How can a binder grip a surface that mixes oily side chains with charged ones? The site on this target, a DUF2218 domain-containing protein from Pseudomonas, is built mostly from helices and sets aromatic and aliphatic groups beside histidines, acids and bases. A partner has to cover the nonpolar parts while satisfying the polar groups it takes out of water.

Target sequence: MFNCHADIAMTAPSRCLRRLCRHWSHKFQVRFDETSAHIPFDPAVCELLVIEGGLRATLQSPDRDELVELQAVVVDHLQRMAGEPLQVEWRE

Starting binder, a nanobody: QVQLQESGGGLVQAGGSLRLSCAASGGVFDIYKMAWFRQAPGKAREFAAGIKVAIGSTDYEDSVKGRFTISRDNAKNTMYLQMNSLKPEDTAVYYCAAVGIGGKGRISDESSFEYWGKGTQVTVSS

Predicted complex (target, then binder):
Amino acid sequence: MFNCHADIAMTAPSRCLRRLCRHWSHKFQVRFDETSAHIPFDPAVCELLVIEGGLRATLQSPDRDELVELQAVVVDHLQRMAGEPLQVEWRE
Amino acid sequence: QVQLQESGGGLVQAGGSLRLSCAASGGVFDIYKMAWFRQAPGKAREFAAGIKVAIGSTDYEDSVKGRFTISRDNAKNTMYLQMNSLKPEDTAVYYCAAVGIGGKGRISDESSFEYWGKGTQVTVSS
């Protein structure tokens, strides 16, 4: 199992989380509230948590190539939902 | 709903070149993998080239490797296939295919793809 995470500064993290989760709910069994989200891409999983000044994103997958690809996909979607450029550094 | 439109097909002499385009519209935000498949007369539709949208990594069927180049312009949501050194064996209908996040299977497998274009005819004469 491969894992990564990033703490991503943004202006309105709860709004960004909500917008992303509503977008992906039509395709995935997303579970979320005002501060947290669970997004099952199956077999990969993305979790989001509202933290001070931003969002914490975590990704896990049994496939390293899938994990790397989802890093780029998640950042692209978060930027669109946040409405601003994001600085993201994924750590393992 | 994602819609795919191919263009750039036509008649070309052996040794010539063509550039195919596939414009994606609709729900393109979630497109994750794209590919070109081709179907020669009387044959099954087969993989030619594929691209992973976010990373830009590419895959090619062996018979086109070194002659075909797949690329994508993310701003235009358009995939291209540059076909050089064309041979009569490349004569086929070329189809654009795409799949969104959560799609499973290998990029070379026809069953991995959710959305398909109508195809564009490429004819290579000797």
């Amino acid at each position: 199992m491969f894992n990564c995470h990033a703490d991503i500064a943004m202006t309105a993290p709860s709004r960004c989380l909500r917008r992303l989760c509503r977008h992906w709910s039509h395709k995935f069994q997303v579970r979320f509230d005002e501060t947290s989200a669970h997004i099952p891409f199956d077999p990969a999983v993305c979790e989001l948590l509202v933290i001070e000044g931003g969002l914490r994103a975590t990704l896990q997958s049994p496939d390293r190539d899938e994990l790397v690809e989802l890093q780029a996909v998640v950042v692209d979607h978060l930027q669109r939902m946040a409405g601003e450029p994001l600085q993201v550094e994924w750590r393992e | 709903q994602v819609q795919l439109q191919e263009s750039g097909g036509g008649l070309v002499q052996a040794g010539g070149s063509l550039r195919l385009s596939c414009a994606a519209s609709g729900g393109v935000f979630d497109i994750y993998k794209m590919a070109w498949f081709r179907q020669a007369p009387g044959k099954a539709r087969e993989f030619a080239a594929g691209i992973k949208v976010a990373i830009g990594s590419t895959d090619y069927e062996d018979s086109v490797k070194g002659r075909f180049t797949i690329s994508r312009d993310n701003a235009k949501n358009t995939m291209y296939l540059q076909m050089n050194s064309l041979k009569p064996e490349d004569t086929a209908v070329y189809y654009c295919a795409a799949v969104g996040i959560g799609g499973k299977g290998r990029i070379s497998d026809e069953s991995s793809f959710e959305y398909w274009g109508k195809g564009t005819q490429v004819t290579v004469s000797s």

All structures and outcomes here are computed predictions, not laboratory measurements. Residues are numbered sequentially along each chain, not by an antibody scheme.

At the start, the binder's CDR1 loop places F29 against target H23, H77, R80 and M81, while its D30 hydrogen-bonds to target H23, W24 and H77. Binder Y32, along with K52 and I55 of CDR2, lies against target E69. From CDR3, I101 meets target W24, F28, F41 and V73, and K104 hydrogen-bonds to the backbone of target D42. Each candidate carries edits to the binder and is compared with the template, the best design so far.

Q: What does E to Q at position 110, in CDR3, do?

A: Predicted binding is about the same. Neither side chain makes lasting contact with the target, so removing this negative charge seems to matter little. The template stays.

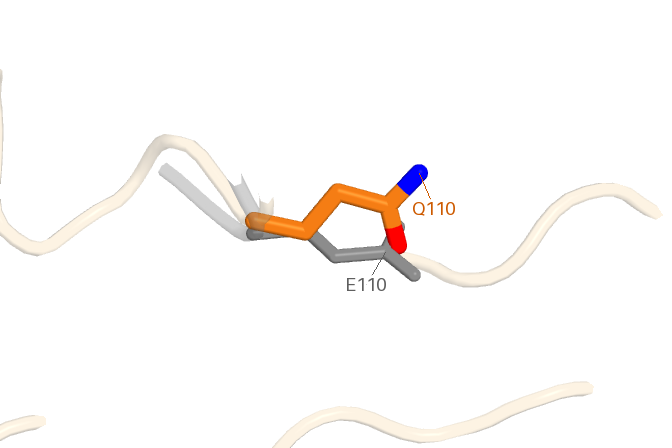
E to Q at position 110, with no target residue near enough to draw; close-ups show the old side chain in gray, the new in orange and target residues in blue. Here and below, any dashes link polar atoms that lie close in one sampled model; the text follows the consensus of the predictions, so the two can differ.

Q: How does Y to K at position 32, in CDR1, fare?

A: The candidate is predicted to bind worse and is dropped. Y32 rests on target E69 and V73, whereas the lysine version cannot be placed reliably. A positive charge near E69 looks attractive, but it probably does not make up for the broad face of the ring.

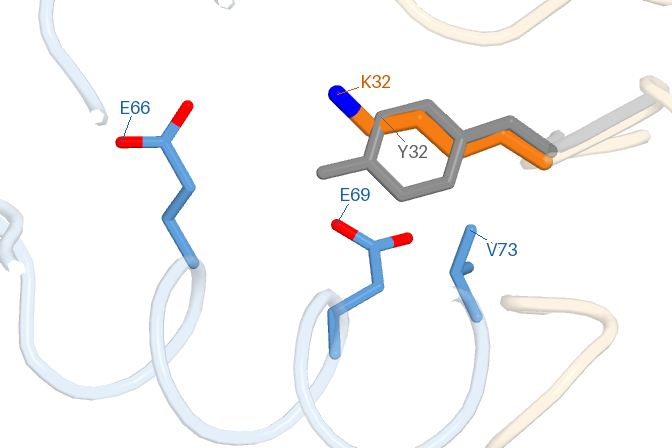
Y to K at position 32, with target E66, E69 and V73.

Q: What follows from G to D at position 56, in CDR2?

A: Predicted affinity hardly moves, and the template stands. Both residues lack steady contact with the target, so the added acid apparently has nothing to attract or repel.

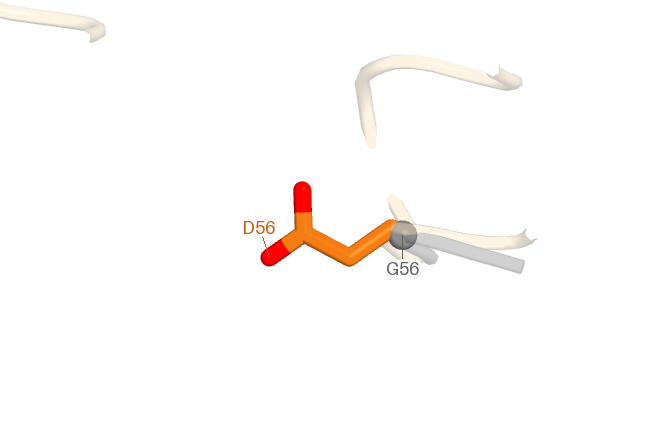
G to D at position 56, with no target residue close enough to show.

Q: What if D to Y at position 30, Y to F at position 32 and I to V at position 101 come together?

A: Predicted affinity falls, so none is kept. The edits remove the carboxylate that bonds to target H23, W24 and H77, take the hydroxyl off the ring beside target E69, and shorten the side chain in the target's aromatic cluster. No dependable binding geometry emerges, and the loss cannot be assigned to one edit.

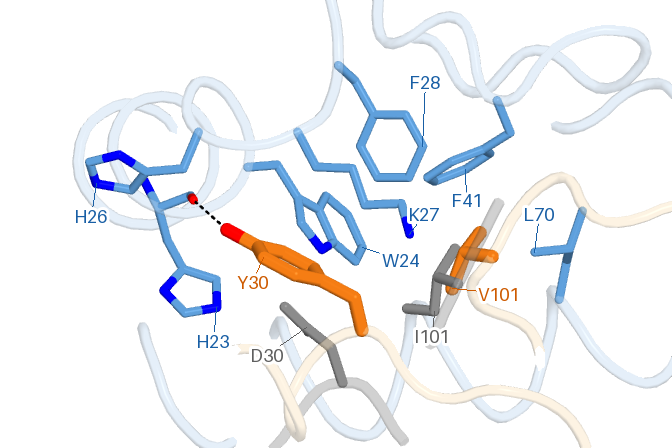
I to V at position 101 and D to Y at position 30, with target residues including H23, W24, F28 and F41.

Q: How about F to R at position 29, in CDR1?

A: Predicted binding is weaker, and the template is unchanged. F29 sits among target H23, H77, R80 and M81; with arginine, the model finds no convincing arrangement. Plausibly this patch prefers a nonpolar partner to a second positive charge beside target R80.

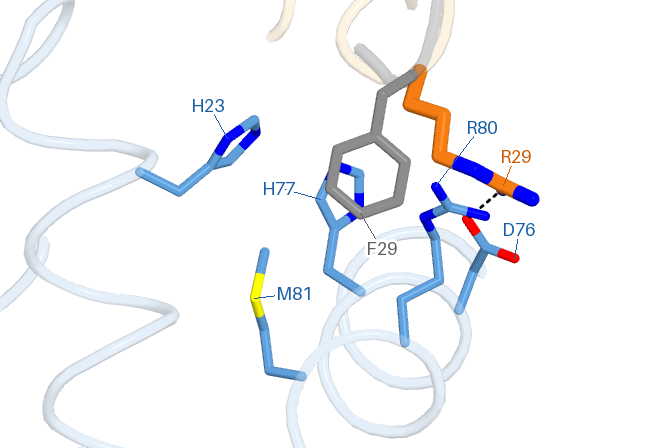
F to R at position 29, with target H23, H77, R80 and M81.

Q: What comes of combining F to M at position 29, K to H at position 33 and I to V at position 101?

A: This candidate is predicted to bind better and becomes the template. M29 keeps contact with target H23, H77 and R80, though not M81. In CDR1, where K33 only grazed target E69, H33 hydrogen-bonds to it. V101 retains the backbone hydrogen bond to target K27 but no longer reaches target W24, and binder E114 gains a salt bridge with that same K27. The new polar contacts may help, but this comparison does not separate the edits.

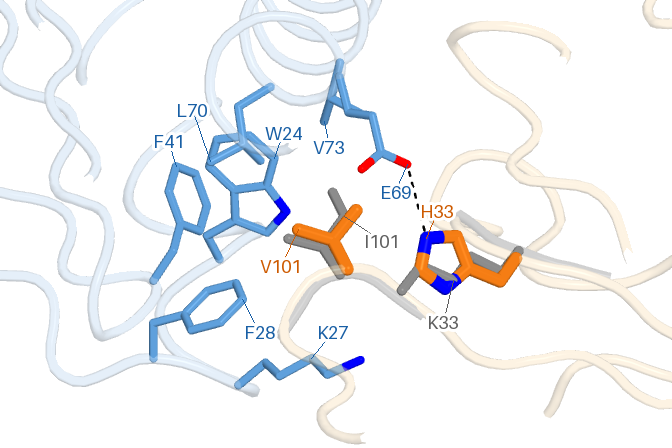
I to V at position 101 and K to H at position 33, with target residues including W24, K27, F28, F41 and E69.

Q: What is the effect of D to Q at position 30?

A: Predicted affinity falls sharply, and the edit is discarded. D30 hydrogen-bonds to target H23, W24 and H77, while the glutamine candidate has no trustworthy placement. The rings of these target residues can donate hydrogen bonds, and a short, charged acceptor probably suits them better than a longer, neutral amide.

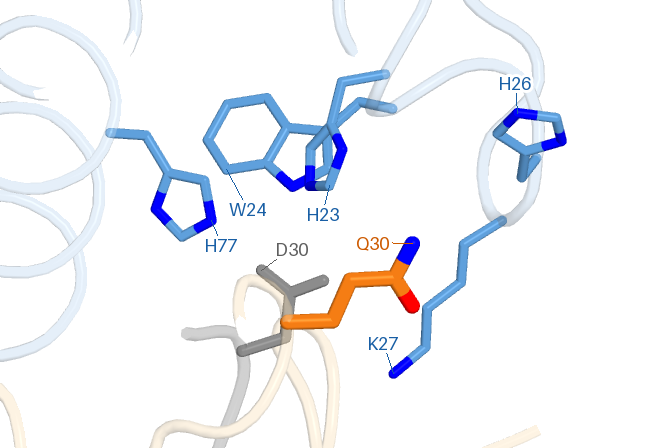
D to Q at position 30, with target H23, W24, K27 and H77.

Q: And V to I at position 101, which restores the starting residue?

A: Predicted binding is stronger, making this the new template. Isoleucine keeps valine's contacts with target K27, F28, F41 and V73 and regains W24, so its extra carbon likely fills the hydrophobic pocket more completely. The earlier gain therefore seems to come from M29, H33 or both, which are carried forward.

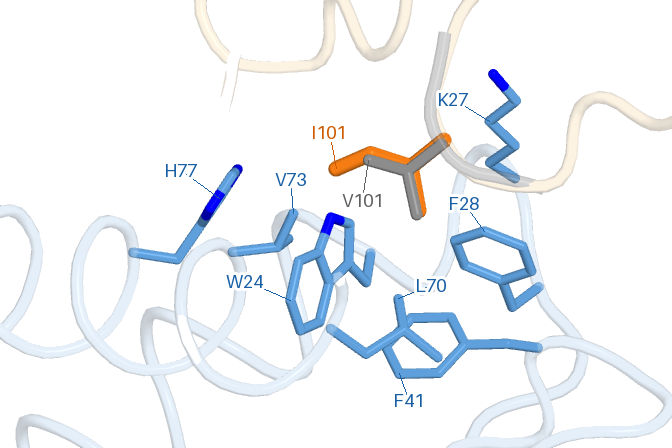
V to I at position 101, with target W24, F28, F41 and V73.

Q: What happens with A to K at position 54, G to H at position 100 and I to Y at position 101?

A: The candidate is predicted to bind much worse and is set aside. A54 in CDR2 only brushes target E69, A72 and V73, G100 in CDR3 skims target K27, and I101 occupies the pocket. All become bulkier, and the modelled complex is uncertain. Crowding is a reasonable guess, but no single edit can be blamed.

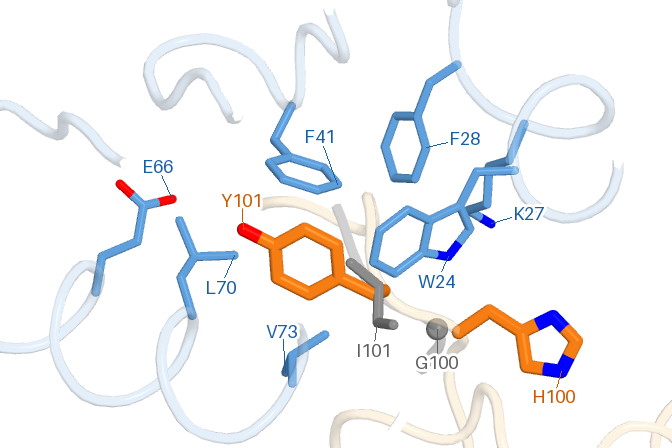
I to Y at position 101 and G to H at position 100, with target residues including W24, K27, F28 and F41.

Q: What does A to L at position 54 do alone?

A: Predicted affinity drops steeply, so alanine stays. Leucine turns a light touch on the target helix into packing against its A72, V73 and D76. More contact need not be favorable: the larger group may push the loop away or shield the acidic D76 from water.

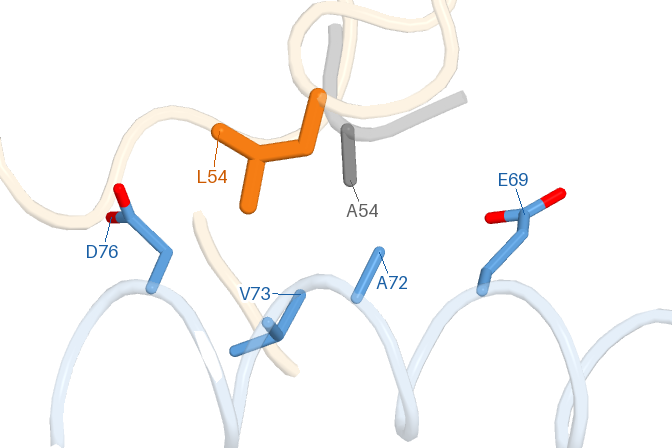
A to L at position 54, with target E69, A72, V73 and D76.

Q: How do M to F at position 29, Y to L at position 32 and V to R at position 99 fare together?

A: Predicted binding is far weaker, and the template holds. In this template M29 touches target H77, R80 and M81 and makes a backbone hydrogen bond to H77; F29 loses that bond and M81. Y32 both packs against and hydrogen-bonds to target E69, whereas L32 meets only V73. Position 99 in CDR3 has no steady contact either way, and binder I101 loses its backbone bond to target K27. The CDR1 losses could explain the result, though the edits are not separated.

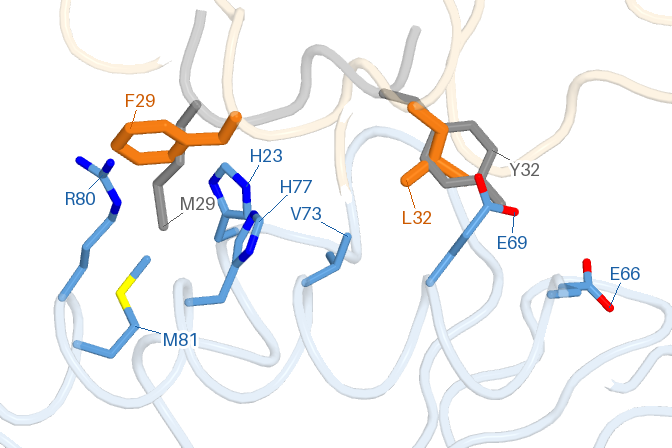
M to F at position 29 and Y to L at position 32, with target residues including E69, V73, H77, R80 and M81.

Q: What about G to N at position 100?

A: Predicted affinity is essentially unchanged, and glycine remains. Asparagine likewise just grazes target K27. The backbone bond from binder I101 to that lysine disappears, which suggests that it is dispensable.

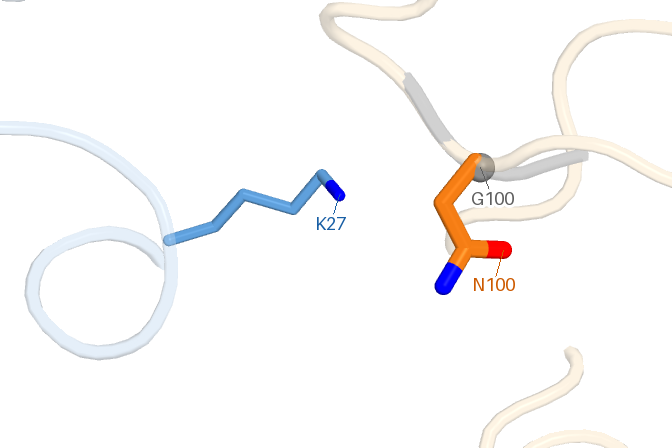
G to N at position 100, with target K27.

Q: Where does G to R at position 102, in CDR3, lead?

A: The candidate is predicted to bind far worse and is not kept. G102 lies lightly against target F28 and F41, and with arginine the binder has no well-defined position. There may be too little room beside those rings, or the loop may need glycine's backbone flexibility.

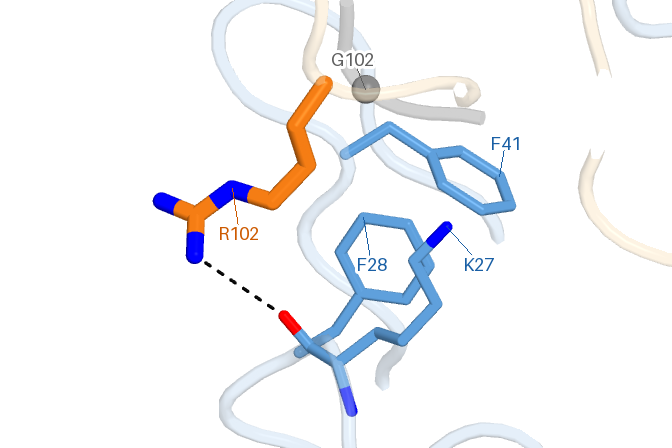
G to R at position 102, with target K27, F28 and F41.

Q: What results from D to E at position 30, K to N at position 52 and A to N at position 54?

A: Predicted affinity falls a long way, leaving the template in place. Glutamate keeps the charge facing target H23, W24 and H77 but lengthens its reach. The CDR2 edits remove the lysine lying on target E69 and enlarge the alanine near target A72. Without a credible model of the complex, any of them could be responsible.

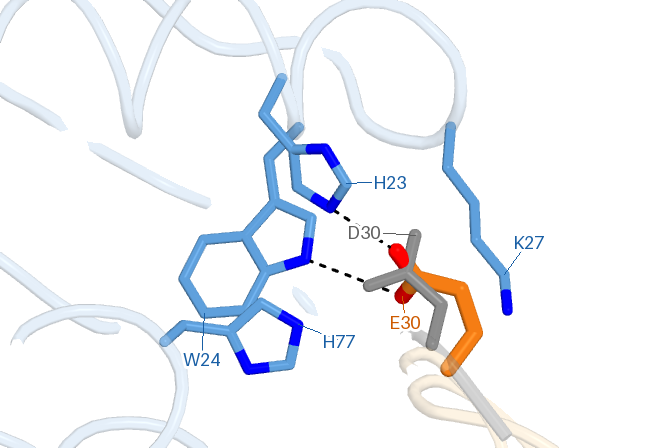
D to E at position 30, with target H23, W24, K27 and H77.

Q: How does G to A at position 102 compare?

A: Predicted binding is weaker, so the edit is dropped. The added methyl packs against target F28, and binder D30 gains contact with target K27, but binder I101 loses its backbone bond to K27. That even a methyl is unfavorable suggests a tight fit or a loop shape that depends on glycine.

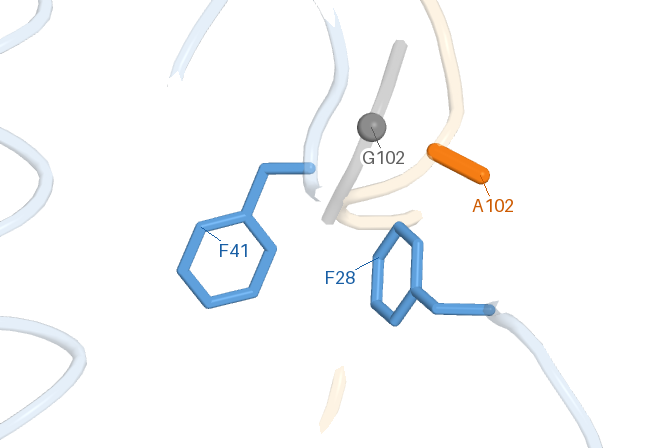
G to A at position 102, with target F28 and F41.

Q: What does G to L at position 100 bring?

A: Predicted affinity rises, and this candidate becomes the template. Like glycine, leucine makes only glancing contact with target K27, and binder I101 loses its backbone bond there, as it did with asparagine. The contacts do not explain the gain. A nonpolar side chain might steady the loop, but that is conjecture.

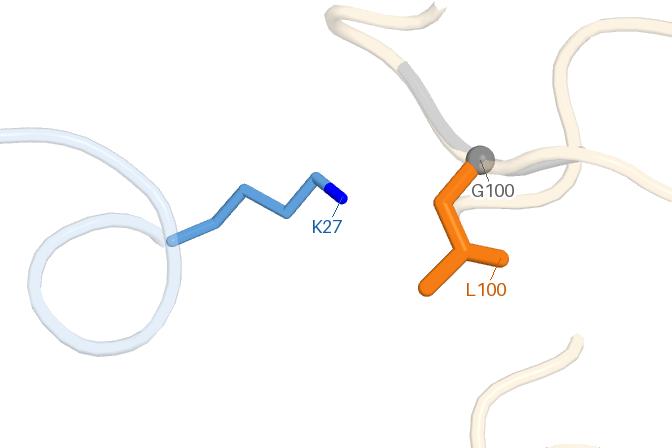
G to L at position 100, with target K27.

Q: What does E to Q at position 110 do on this template?

A: Predicted binding again stays about level. The position still makes no sustained contact with the target, and glutamate is retained.

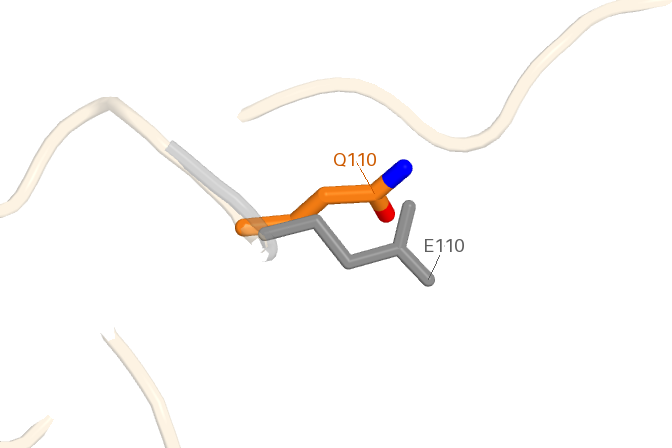
E to Q at position 110, with no target residue within drawing range.

Q: How does G to N at position 102 turn out?

A: The candidate is predicted to bind much worse, and the template is kept. Asparagine presses on target F28, where glycine barely met F28 and F41. Charged, nonpolar and neutral polar replacements have all fared worse here, which points to space or backbone shape as the constraint.

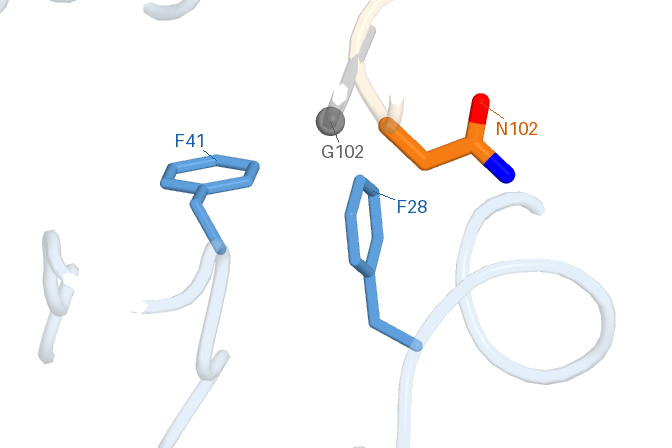
G to N at position 102, with target F28 and F41.

The best design overall carries F to M at position 29, K to H at position 33 and G to L at position 100. It is predicted to bind far better than the starting nanobody, and its interface is modelled with confidence.

Final sequence: QVQLQESGGGLVQAGGSLRLSCAASGGVMDIYHMAWFRQAPGKAREFAAGIKVAIGSTDYEDSVKGRFTISRDNAKNTMYLQMNSLKPEDTAVYYCAAVLIGGKGRISDESSFEYWGKGTQVTVSS

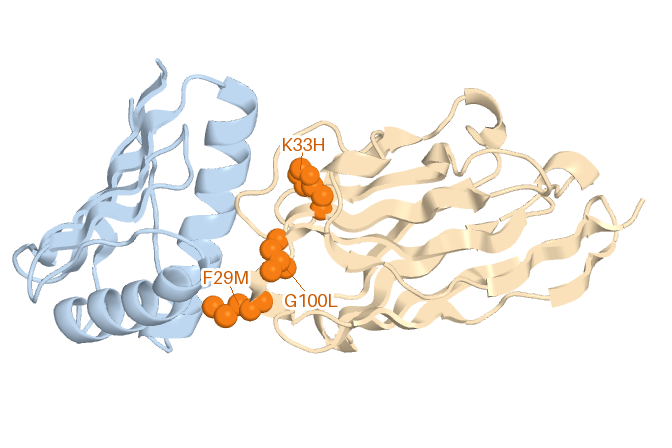
The final complex, with the target in pale blue, the binder in pale orange and the side chains that differ from the start as orange spheres.

For this target, the predictions favor a binder with two nonpolar anchors: I101 in the pocket formed by target W24, F28, F41 and V73, and M29 against target H23, H77, R80 and M81. They also favor a short acid at binder position 30, hydrogen-bonding to target H23, W24 and H77. Target E69 takes hydrogen bonds from binder Y32 and H33, with binder K52 and I55 packed alongside, although the benefits of H33 and M29 were never separated. Binder K104 bonds to the backbone of target F41 and D42, but was never varied. Leucine is favored at position 100 for reasons the contacts leave open.

The predictions argue against arginine at binder position 29, replacing D30 or Y32, shortening I101, enlarging A54, or adding a side chain at G102. The charge edits at positions 56 and 110, away from the target, make little predicted difference.